Refining a minibinder against bacterial shikimate kinase

The target, a bacterial shikimate kinase, has this sequence: MKSFCFIGLPHSGKSLFGRKISSIINKKYIDTDNIIKKKFNNNNLNDIILNKGEKQYLKEESKVIKHINKNNIILSTGGSAIYCKDGMNHIKNNLNCEIIYLKLSLKEFNNRLIDYNSRGIINPNNLSINNLYEERVYLYNMYKDISFDADNKVELYRKLIKYFN

The starting design, an 81-residue minibinder, has this sequence: MKKKLTPDQEADMQALLKLIRKQIKDTGDPEFKAMEKYIEERGDPEQINAAFTKYLKAHIKGDEKEAMQGMLEAFKEVAAQ

Co-folded model of the target and the binder:
């Protein structure tokens, strides 16, 4: 039975659509951000990142990913998972996930950052937001098996439902 | 006038039918059974698009029950034209 993993920038819709697709196709849904929140008893992921620091957070994120041992799942990861090489290798080779990249344009990424007032974005190389975007886009494209434009939520969902049909 | 569906419209129809069939299986609702039969027999791209779009918008914001009801309402509105 095939497993799938959603990756992409924060606010690309990984959790929203991962959960909704899993319900439609009747697969177990796993969200690594929720596992991290439960592990540290904190519903605010940005607080966990700030308290632990980026290096330790990525180590814990990689550990959470590598402890997943289920098949026939829909998996969603945090936007920073692509910095966890061991975690991504586990998803691809041990969990045999097809990796689905939900692509945001730079414009839409910036718009959604303003709307959600998000802080604590993992930025290991201390890049400008535009250069961080380019770094992350490169990494998402390196790991993906397929991608979908995520700028329009309704059209993204239409394409996802047709893809899993 | 009877219209032939494009491949993309056919894909939309098949995706919509799968959602409808799941609802029929889960609830036995005769309105969804009637909708399934009508779509299969007529294949009207306007009704298919309206129902599918309503489902997608509603499900993004709410739950599947609300989304399925919105689909049915949109289907009925187009059919009444």
């Amino acid at each position: 039975m095939k497993s799938f993993c959603f990756i992409g920038l924060p606010h690309s819709g990984k959790s929203l659509f991962g959960r909704k697709i899993s319900s439609i196709i009747n697969k177990k849904y796993i969200d690594t951000d929720n596992i991290i929140k439960k592990k540290f008893n904190n519903n605010n992921l940005n607080d966990i990142i700030l308290n632990k620091g980026e290096k330790q957070y990525l180590k814990e994120e990689s550990k959470v990913i590598k402890h997943i041992n289920k098949n026939n799942i829909i998996l969603s990861t945090g936007g920073s998972a692509i910095y966890c090489k061991d975690g991504m290798n586990h998803i691809k080779n041990n969990l045999n996930c097809e990796i689905i990249y939900l692509k945001l344009s730079l414009k839409e990424f910036n718009n959604r950052l303003i709307d959600y007032n998000s802080r604590g974005i993992i930025n290991p190389n201390n890049l400008s937001i535009n250069n961080l975007y380019e770094e992350r886009v490169y990494l998402y494209n390196m790991y993906k098996d397929i991608s979908f434009d995520a700028d329009n939520k309704v059209e993204l969902y239409r394409k996802l439902i047709k893809y899993f049909n | 006038m009877k219209k032939k569906l494009t491949p993309d419209q056919e894909a939309d129809m098949q995706a919509l039918l799968k959602l409808i069939r799941k609802q029929i299986k889960d609830t036995g609702d005769p309105e969804f059974k009637a909708m399934e039969k009508y779509i299969e027999e007529r294949g009207d791209p306007e009704q298919i698009n309206a129902a599918f779009t309503k489902y997608l918008k509603a499900h993004i914001k709410g739950d599947e029950k609300e989304a399925m009801q919105g689909m049915l309402e949109a289907f009925k509105e187009v059919a009444a034209q």

The site is mostly helical. One stretch of the target supplies Leu16, Phe17, Lys20, Ser23 and Ile24, and another supplies Val154, Tyr157, Arg158, Ile161 and Lys162, flanked by the loop residues Lys153 and Asn165. The binder meets this mix of hydrophobic and positively charged side chains mainly with its first and third helices. All structures here are computed, so every effect on binding is a prediction rather than a measurement. Each variant is built on, and compared with, the baseline, meaning the best design so far. Swaps are always made in the binder.

The first variant is p.Lys57Glu, in helix 3, where the lysine rests against the target's Val154. This swap is expected to help, and it joins the baseline. Glu57 keeps the same contact, so the contacts do not explain the gain. One possibility is that a negative charge is better suited to a site rich in lysine and arginine.

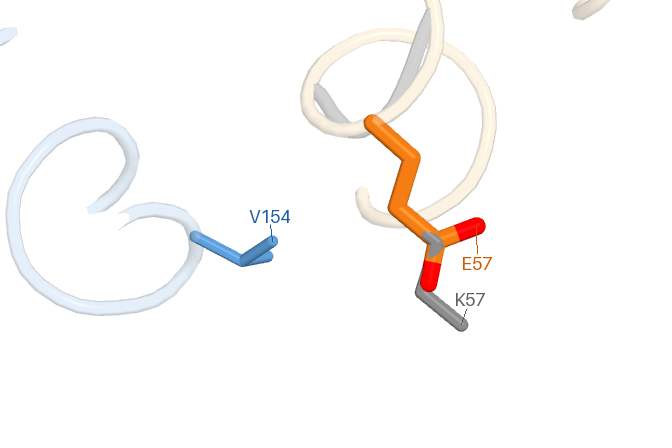
The p.Lys57Glu swap beside target Val154, with the old side chain in gray, the new one in orange and target residues in blue. In every panel, a dashed line is a polar contact in that particular model; the discussion ignores those that don't recur across predictions.

Next comes p.His59Gln. Near the end of helix 3, the histidine lies against the target's Lys20, Ile24 and Tyr157, hydrogen bonds to Tyr157, and makes a backbone hydrogen bond to Lys20. The variant is predicted to bind worse and is set aside. Glutamine keeps the backbone bond, adds another bond to Lys20 and still touches Tyr157. However, the Ile24 contact and the Tyr157 hydrogen bond disappear, as does a backbone bond from binder Gly62 to Lys20. A flexible amide probably fills this space less well than a flat ring.

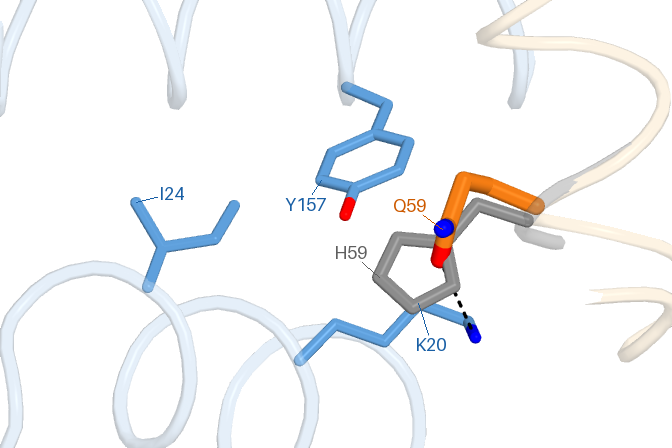
The p.His59Gln swap among target Lys20, Ile24 and Tyr157.

With p.His59Val, the same histidine, set among target Lys20, Ile24 and Tyr157, gives way to a short, branched side chain. This is expected to hurt badly, so histidine stays. Valine touches Lys20 and Tyr157 but makes no hydrogen bonds to them, and the Gly62 bond is lost again. Helix 1 picks up contacts with target Lys162, Phe164 and Asn165, which apparently cannot make up for the polar links lost around position 59.

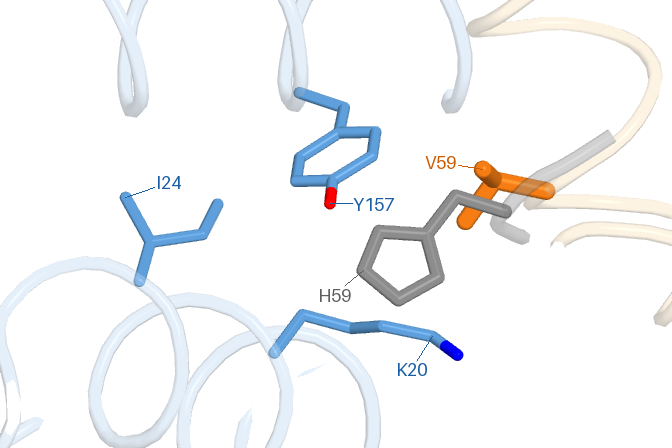
The p.His59Val swap with target Lys20, Ile24 and Tyr157.

The following variant combines p.Ala15Val, p.Lys22Glu and p.Glu64Leu. In helix 1, Ala15 grazes target Ile161, Lys162 and Asn165, while Lys22 brushes Ile24 and Asn26. Glu64, in helix 4, only skims Ile24. The set is predicted to be very harmful and is dropped. The model cannot place this binder reliably, so there are no new contacts to read. Valine may crowd the interface, but any of the three swaps could be responsible.

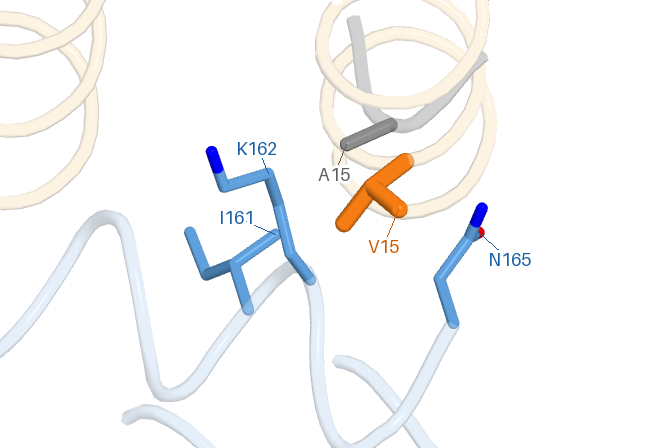
The p.Ala15Val swap near target Ile161, Lys162 and Asn165, with the variant laid onto the earlier design's pose.

In helix 3, p.Leu56Phe replaces a leucine that sits against target Val154, Tyr157 and Arg158. Binding is predicted to be far worse, and the baseline stands. No dependable arrangement of the complex emerges. Although both side chains are hydrophobic, a rigid phenyl ring may need more room than this central position offers.

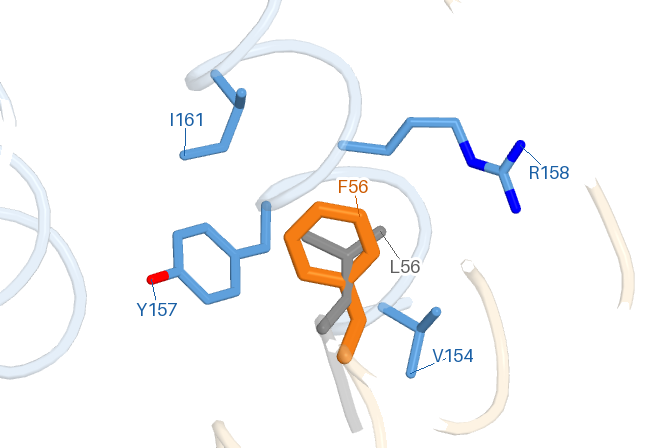
The p.Leu56Phe swap facing target Val154, Tyr157, Arg158 and Ile161.

Another variant brings together p.Lys18Arg, p.Leu19Phe and p.Ile60Val. In helix 1, Lys18 lightly touches target Phe164 and Asn165, and Leu19 leans on Ile24. In helix 3, Ile60 nestles among target Phe17, Lys153, Val154 and Tyr157. Together the swaps are expected to hurt greatly, and none is kept. The binder's position becomes uncertain. Shortening Ile60 could leave a gap in a hydrophobic patch, although that effect cannot be separated from the changes in helix 1.

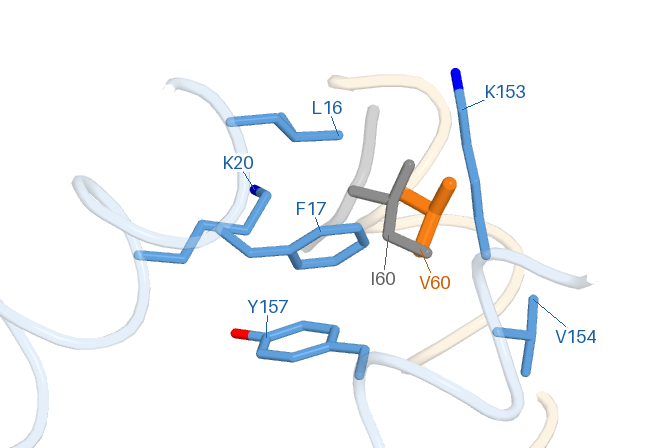
The p.Ile60Val swap surrounded by target Leu16, Phe17, Lys20, Lys153, Val154 and Tyr157.

The next combination is p.Asp12Gln, p.Gln14His and p.Tyr55Trp. Asp12, in helix 1, forms salt bridges with target Arg158 and Lys162, and nearby Gln14 just reaches Asn165. Tyr55, in helix 3, covers target Ile161. This variant is predicted to bind much worse and is discarded. Gln12 only grazes Arg158, and His14 has no lasting contact. Trp55 reaches both Tyr157 and Ile161, and binder Asn49 gains a hydrogen bond to Arg158, but Phe52 loses touch with Arg158 and His59 with Ile24. The missing salt bridges are a plausible cause, as is displacement by the larger ring.

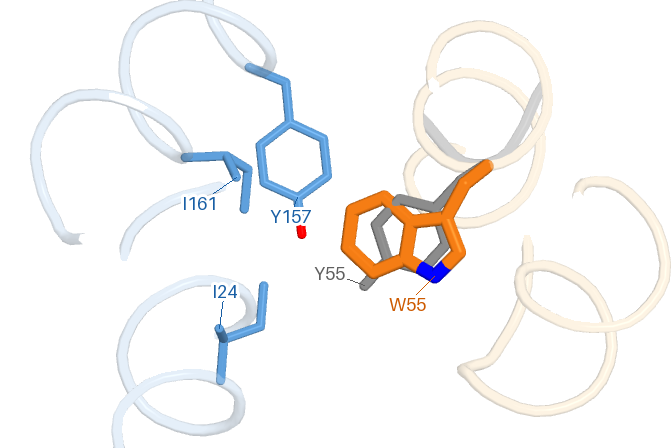
The p.Tyr55Trp swap near target Ile24, Tyr157 and Ile161.

The swaps p.Ala15Leu, p.Tyr55Ala and p.Leu56Met redistribute bulk across the interface. Beforehand, Ala15 skims target Ile161, Lys162 and Asn165, Tyr55 contacts Ile161, and Leu56 meets Val154, Tyr157 and Arg158. The prediction is that they are very harmful, leaving the baseline unchanged. The complex has no trustworthy geometry. Removing the tyrosine ring may uncover Ile161, and the longer side chains at 15 and 56 may fit poorly, but their separate effects are unknown.

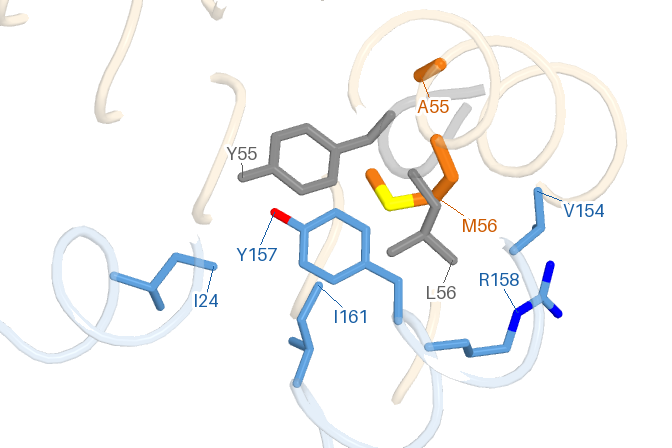
The p.Leu56Met and p.Tyr55Ala swaps opposite target Ile24, Val154, Tyr157, Arg158 and Ile161.

Then p.Ala15Ser is paired with p.Phe52Trp and p.Thr53Trp. Ala15 lies just within reach of the target helix bearing Lys162. In helix 3, Phe52 presses against target Arg158 and Ile161, and Thr53 hydrogen bonds to Arg158. Much worse binding is predicted, and the set is abandoned. The model settles on no clear binding mode. Adjacent tryptophans could overfill the space around Arg158, and the threonine hydroxyl is gone, though the serine may also contribute.

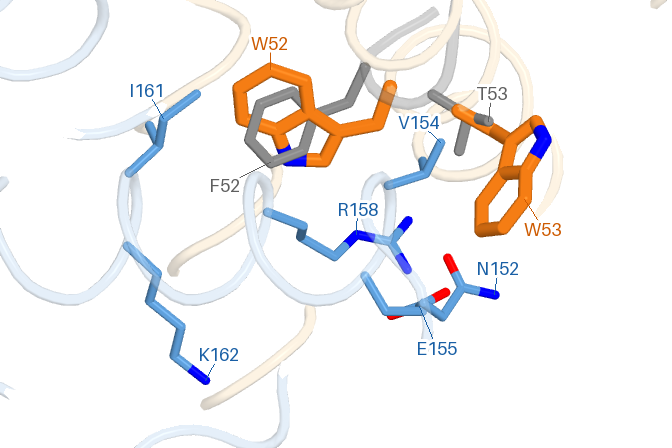
The p.Thr53Trp and p.Phe52Trp swaps near target Val154, Glu155, Arg158, Ile161 and Lys162.

On its own, p.Tyr55His changes the ring that lies over target Ile161. It is expected to hurt severely, so tyrosine remains. Here too the binder cannot be positioned with confidence. Because this is a single swap, it points to position 55 itself: a smaller, more polar ring is probably a poor partner for isoleucine.

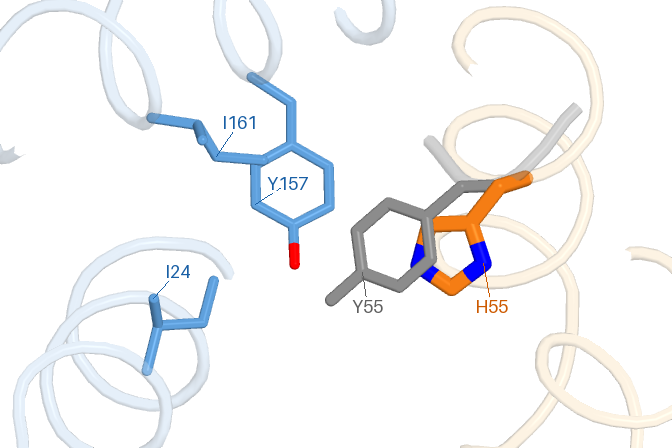
The p.Tyr55His swap with target Ile24, Tyr157 and Ile161.

A further variant carries p.Ala15Ser, p.Phe52Thr and p.Tyr55Phe. The original Ala15 brushes target Ile161, Lys162 and Asn165, while both aromatic residues contact Ile161 and Phe52 also meets Arg158. The variant is predicted to bind far worse and is not retained. Its placement on the target is unresolved. Threonine would remove much of the hydrophobic surface at 52, but this variant cannot show whether the serine or the loss of the tyrosine hydroxyl also matters.

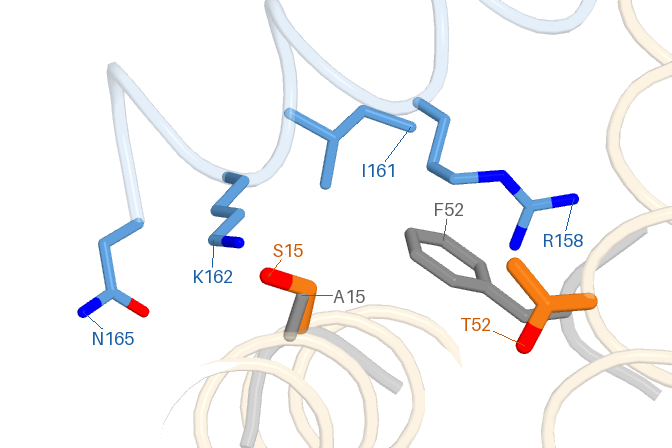
The p.Ala15Ser and p.Phe52Thr swaps beside target Arg158, Ile161, Lys162 and Asn165.

The single swap p.Asp12Tyr replaces the aspartate that lies against target Lys162 and pairs with both its charge and that of Arg158. It is predicted to be very harmful, and aspartate is kept. No reliable complex is obtained. This variant and the earlier one containing Gln12 both remove the negative charge, which suggests that the salt bridges are important.

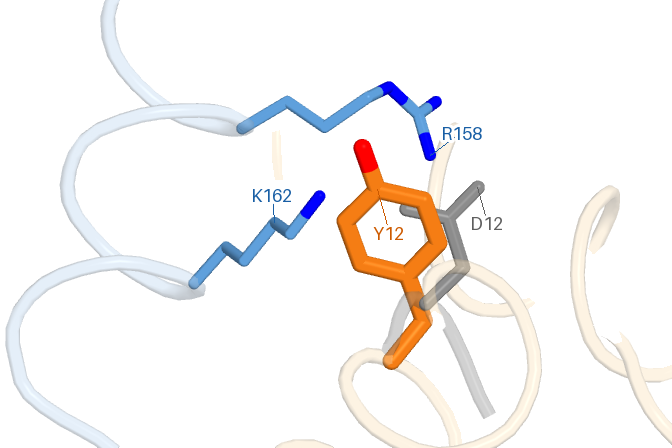
The p.Asp12Tyr swap facing target Arg158 and Lys162.

In helix 4, p.Val78Lys alters a residue with no persistent contact with the target. The variant is predicted to bind better and becomes the baseline, now holding Glu57 and Lys78. The lysine also stays clear of the target, so the interface offers no explanation. Lysine favors helices more than valine does and tolerates water well, so it may benefit the binder's own fold.

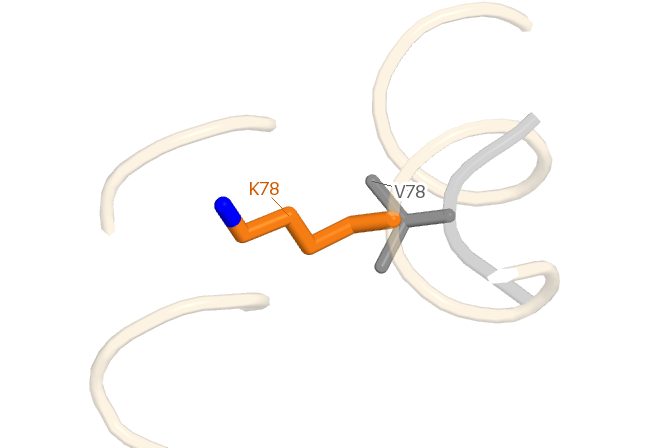
The p.Val78Lys swap, with no target residue close enough to be drawn.

The next variant joins p.Asp8Glu, p.Leu19Ala and p.Phe32Met. In helix 1, Asp8 forms a salt bridge with target Lys162, and Leu19 now only grazes Ile24. Phe32, in helix 2, makes no stable target contact. These swaps are expected to hurt considerably and are not carried forward. Glu8 merely brushes Lys162, neither Ala19 nor Met32 holds a contact, and binder Tyr55 comes away from Ile161. Keeping a charge does not guarantee keeping its salt bridge, and the two hydrophobic changes may also disturb the binder's internal packing.

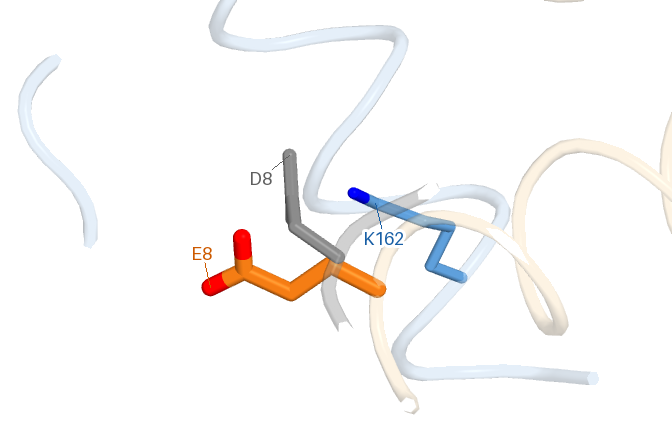
The p.Asp8Glu swap next to target Lys162.

Another set comprises p.Gln14Ala, p.Lys22Arg and p.Leu56Ala. In the current baseline, Gln14 has no regular target contact, Lys22 skims target Ile24, and Leu56 lies against Val154, Tyr157 and Arg158. The combination is expected to help, and all three swaps enter the baseline. Ala14 lightly touches Asn165, while Arg22 rests on Ile24 and hydrogen bonds to its backbone. Ala56 contacts only Tyr157, and binder Asn49 gains a hydrogen bond to Arg158. Arginine may secure the edge of the site, and alanine may let helix 3 settle more comfortably, consistent with the poor predictions for variants containing Phe56 or Met56. No single swap can be given the credit.

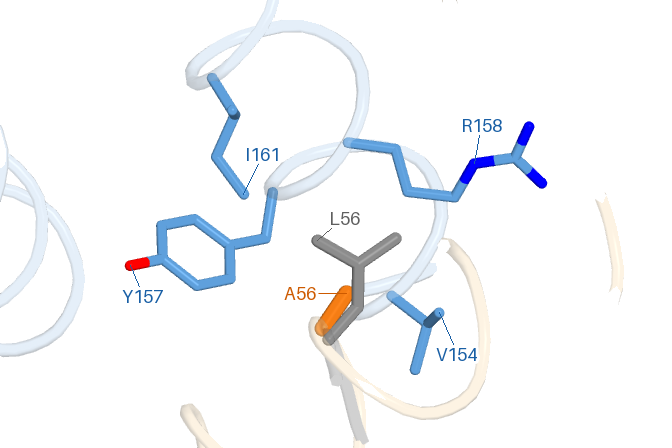
The p.Leu56Ala swap opposite target Val154, Tyr157, Arg158 and Ile161.

With p.His59Tyr, a larger ring replaces the histidine that contacts target Ile24 and hydrogen bonds to Lys20 and Tyr157. Binding is predicted to be far worse, so the baseline is unchanged. The model finds no convincing placement. Taken with the glutamine and valine variants, this suggests that the position depends on histidine's particular combination of size, flatness and hydrogen bonding.

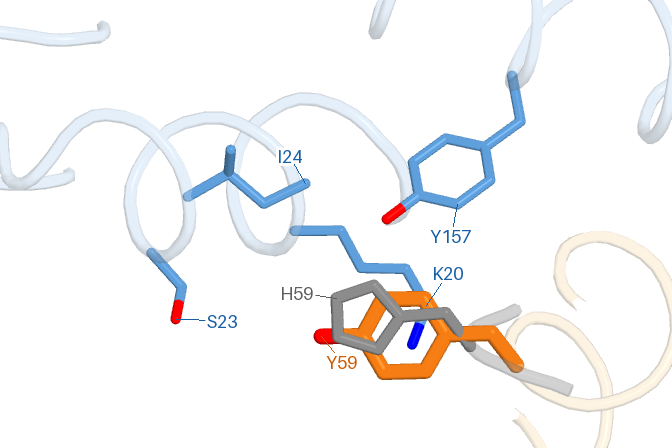
The p.His59Tyr swap among target Lys20, Ser23, Ile24 and Tyr157.

The best design overall carries p.Gln14Ala, p.Lys22Arg, p.Leu56Ala, p.Lys57Glu and p.Val78Lys. It is predicted to bind far better than the starting design, and its interface is modeled with confidence.

Its sequence is: MKKKLTPDQEADMAALLKLIRRQIKDTGDPEFKAMEKYIEERGDPEQINAAFTKYAEAHIKGDEKEAMQGMLEAFKEKAAQ

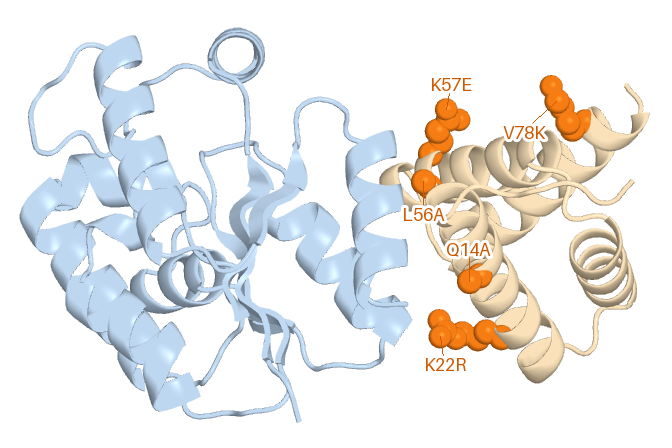
The final complex, with the target in pale blue, the binder in pale orange and side chains that differ from the start as orange spheres.

For this target, the predictions favor an interface carried by the binder's helix 3 and supported by helix 1. In helix 3, they favor aromatic Phe52 and Tyr55 over target Ile161, Ile60 in the patch formed by Phe17, Val154 and Tyr157, and histidine at 59 between Lys20, Ile24 and Tyr157. The small polar side chains of Asn49 and Thr53 bond to target Arg158, and glutamate is preferred to lysine at 57. In helix 1, Asp8 and Asp12 supply negative charge for target Lys162, with Asp12 also serving Arg158. Alanine at 56 and arginine at 22 are favored as part of a set with Ala14, and lysine at 78 is favored away from the interface.

The clearest things to avoid, according to the predictions, are replacing His59, putting tyrosine in place of Asp12, and introducing histidine at 55 or phenylalanine at 56. Enlarging Ala15, changing Phe52 or Thr53, lengthening Asp8 and shortening Ile60 also look risky, although those swaps are seen only in combinations.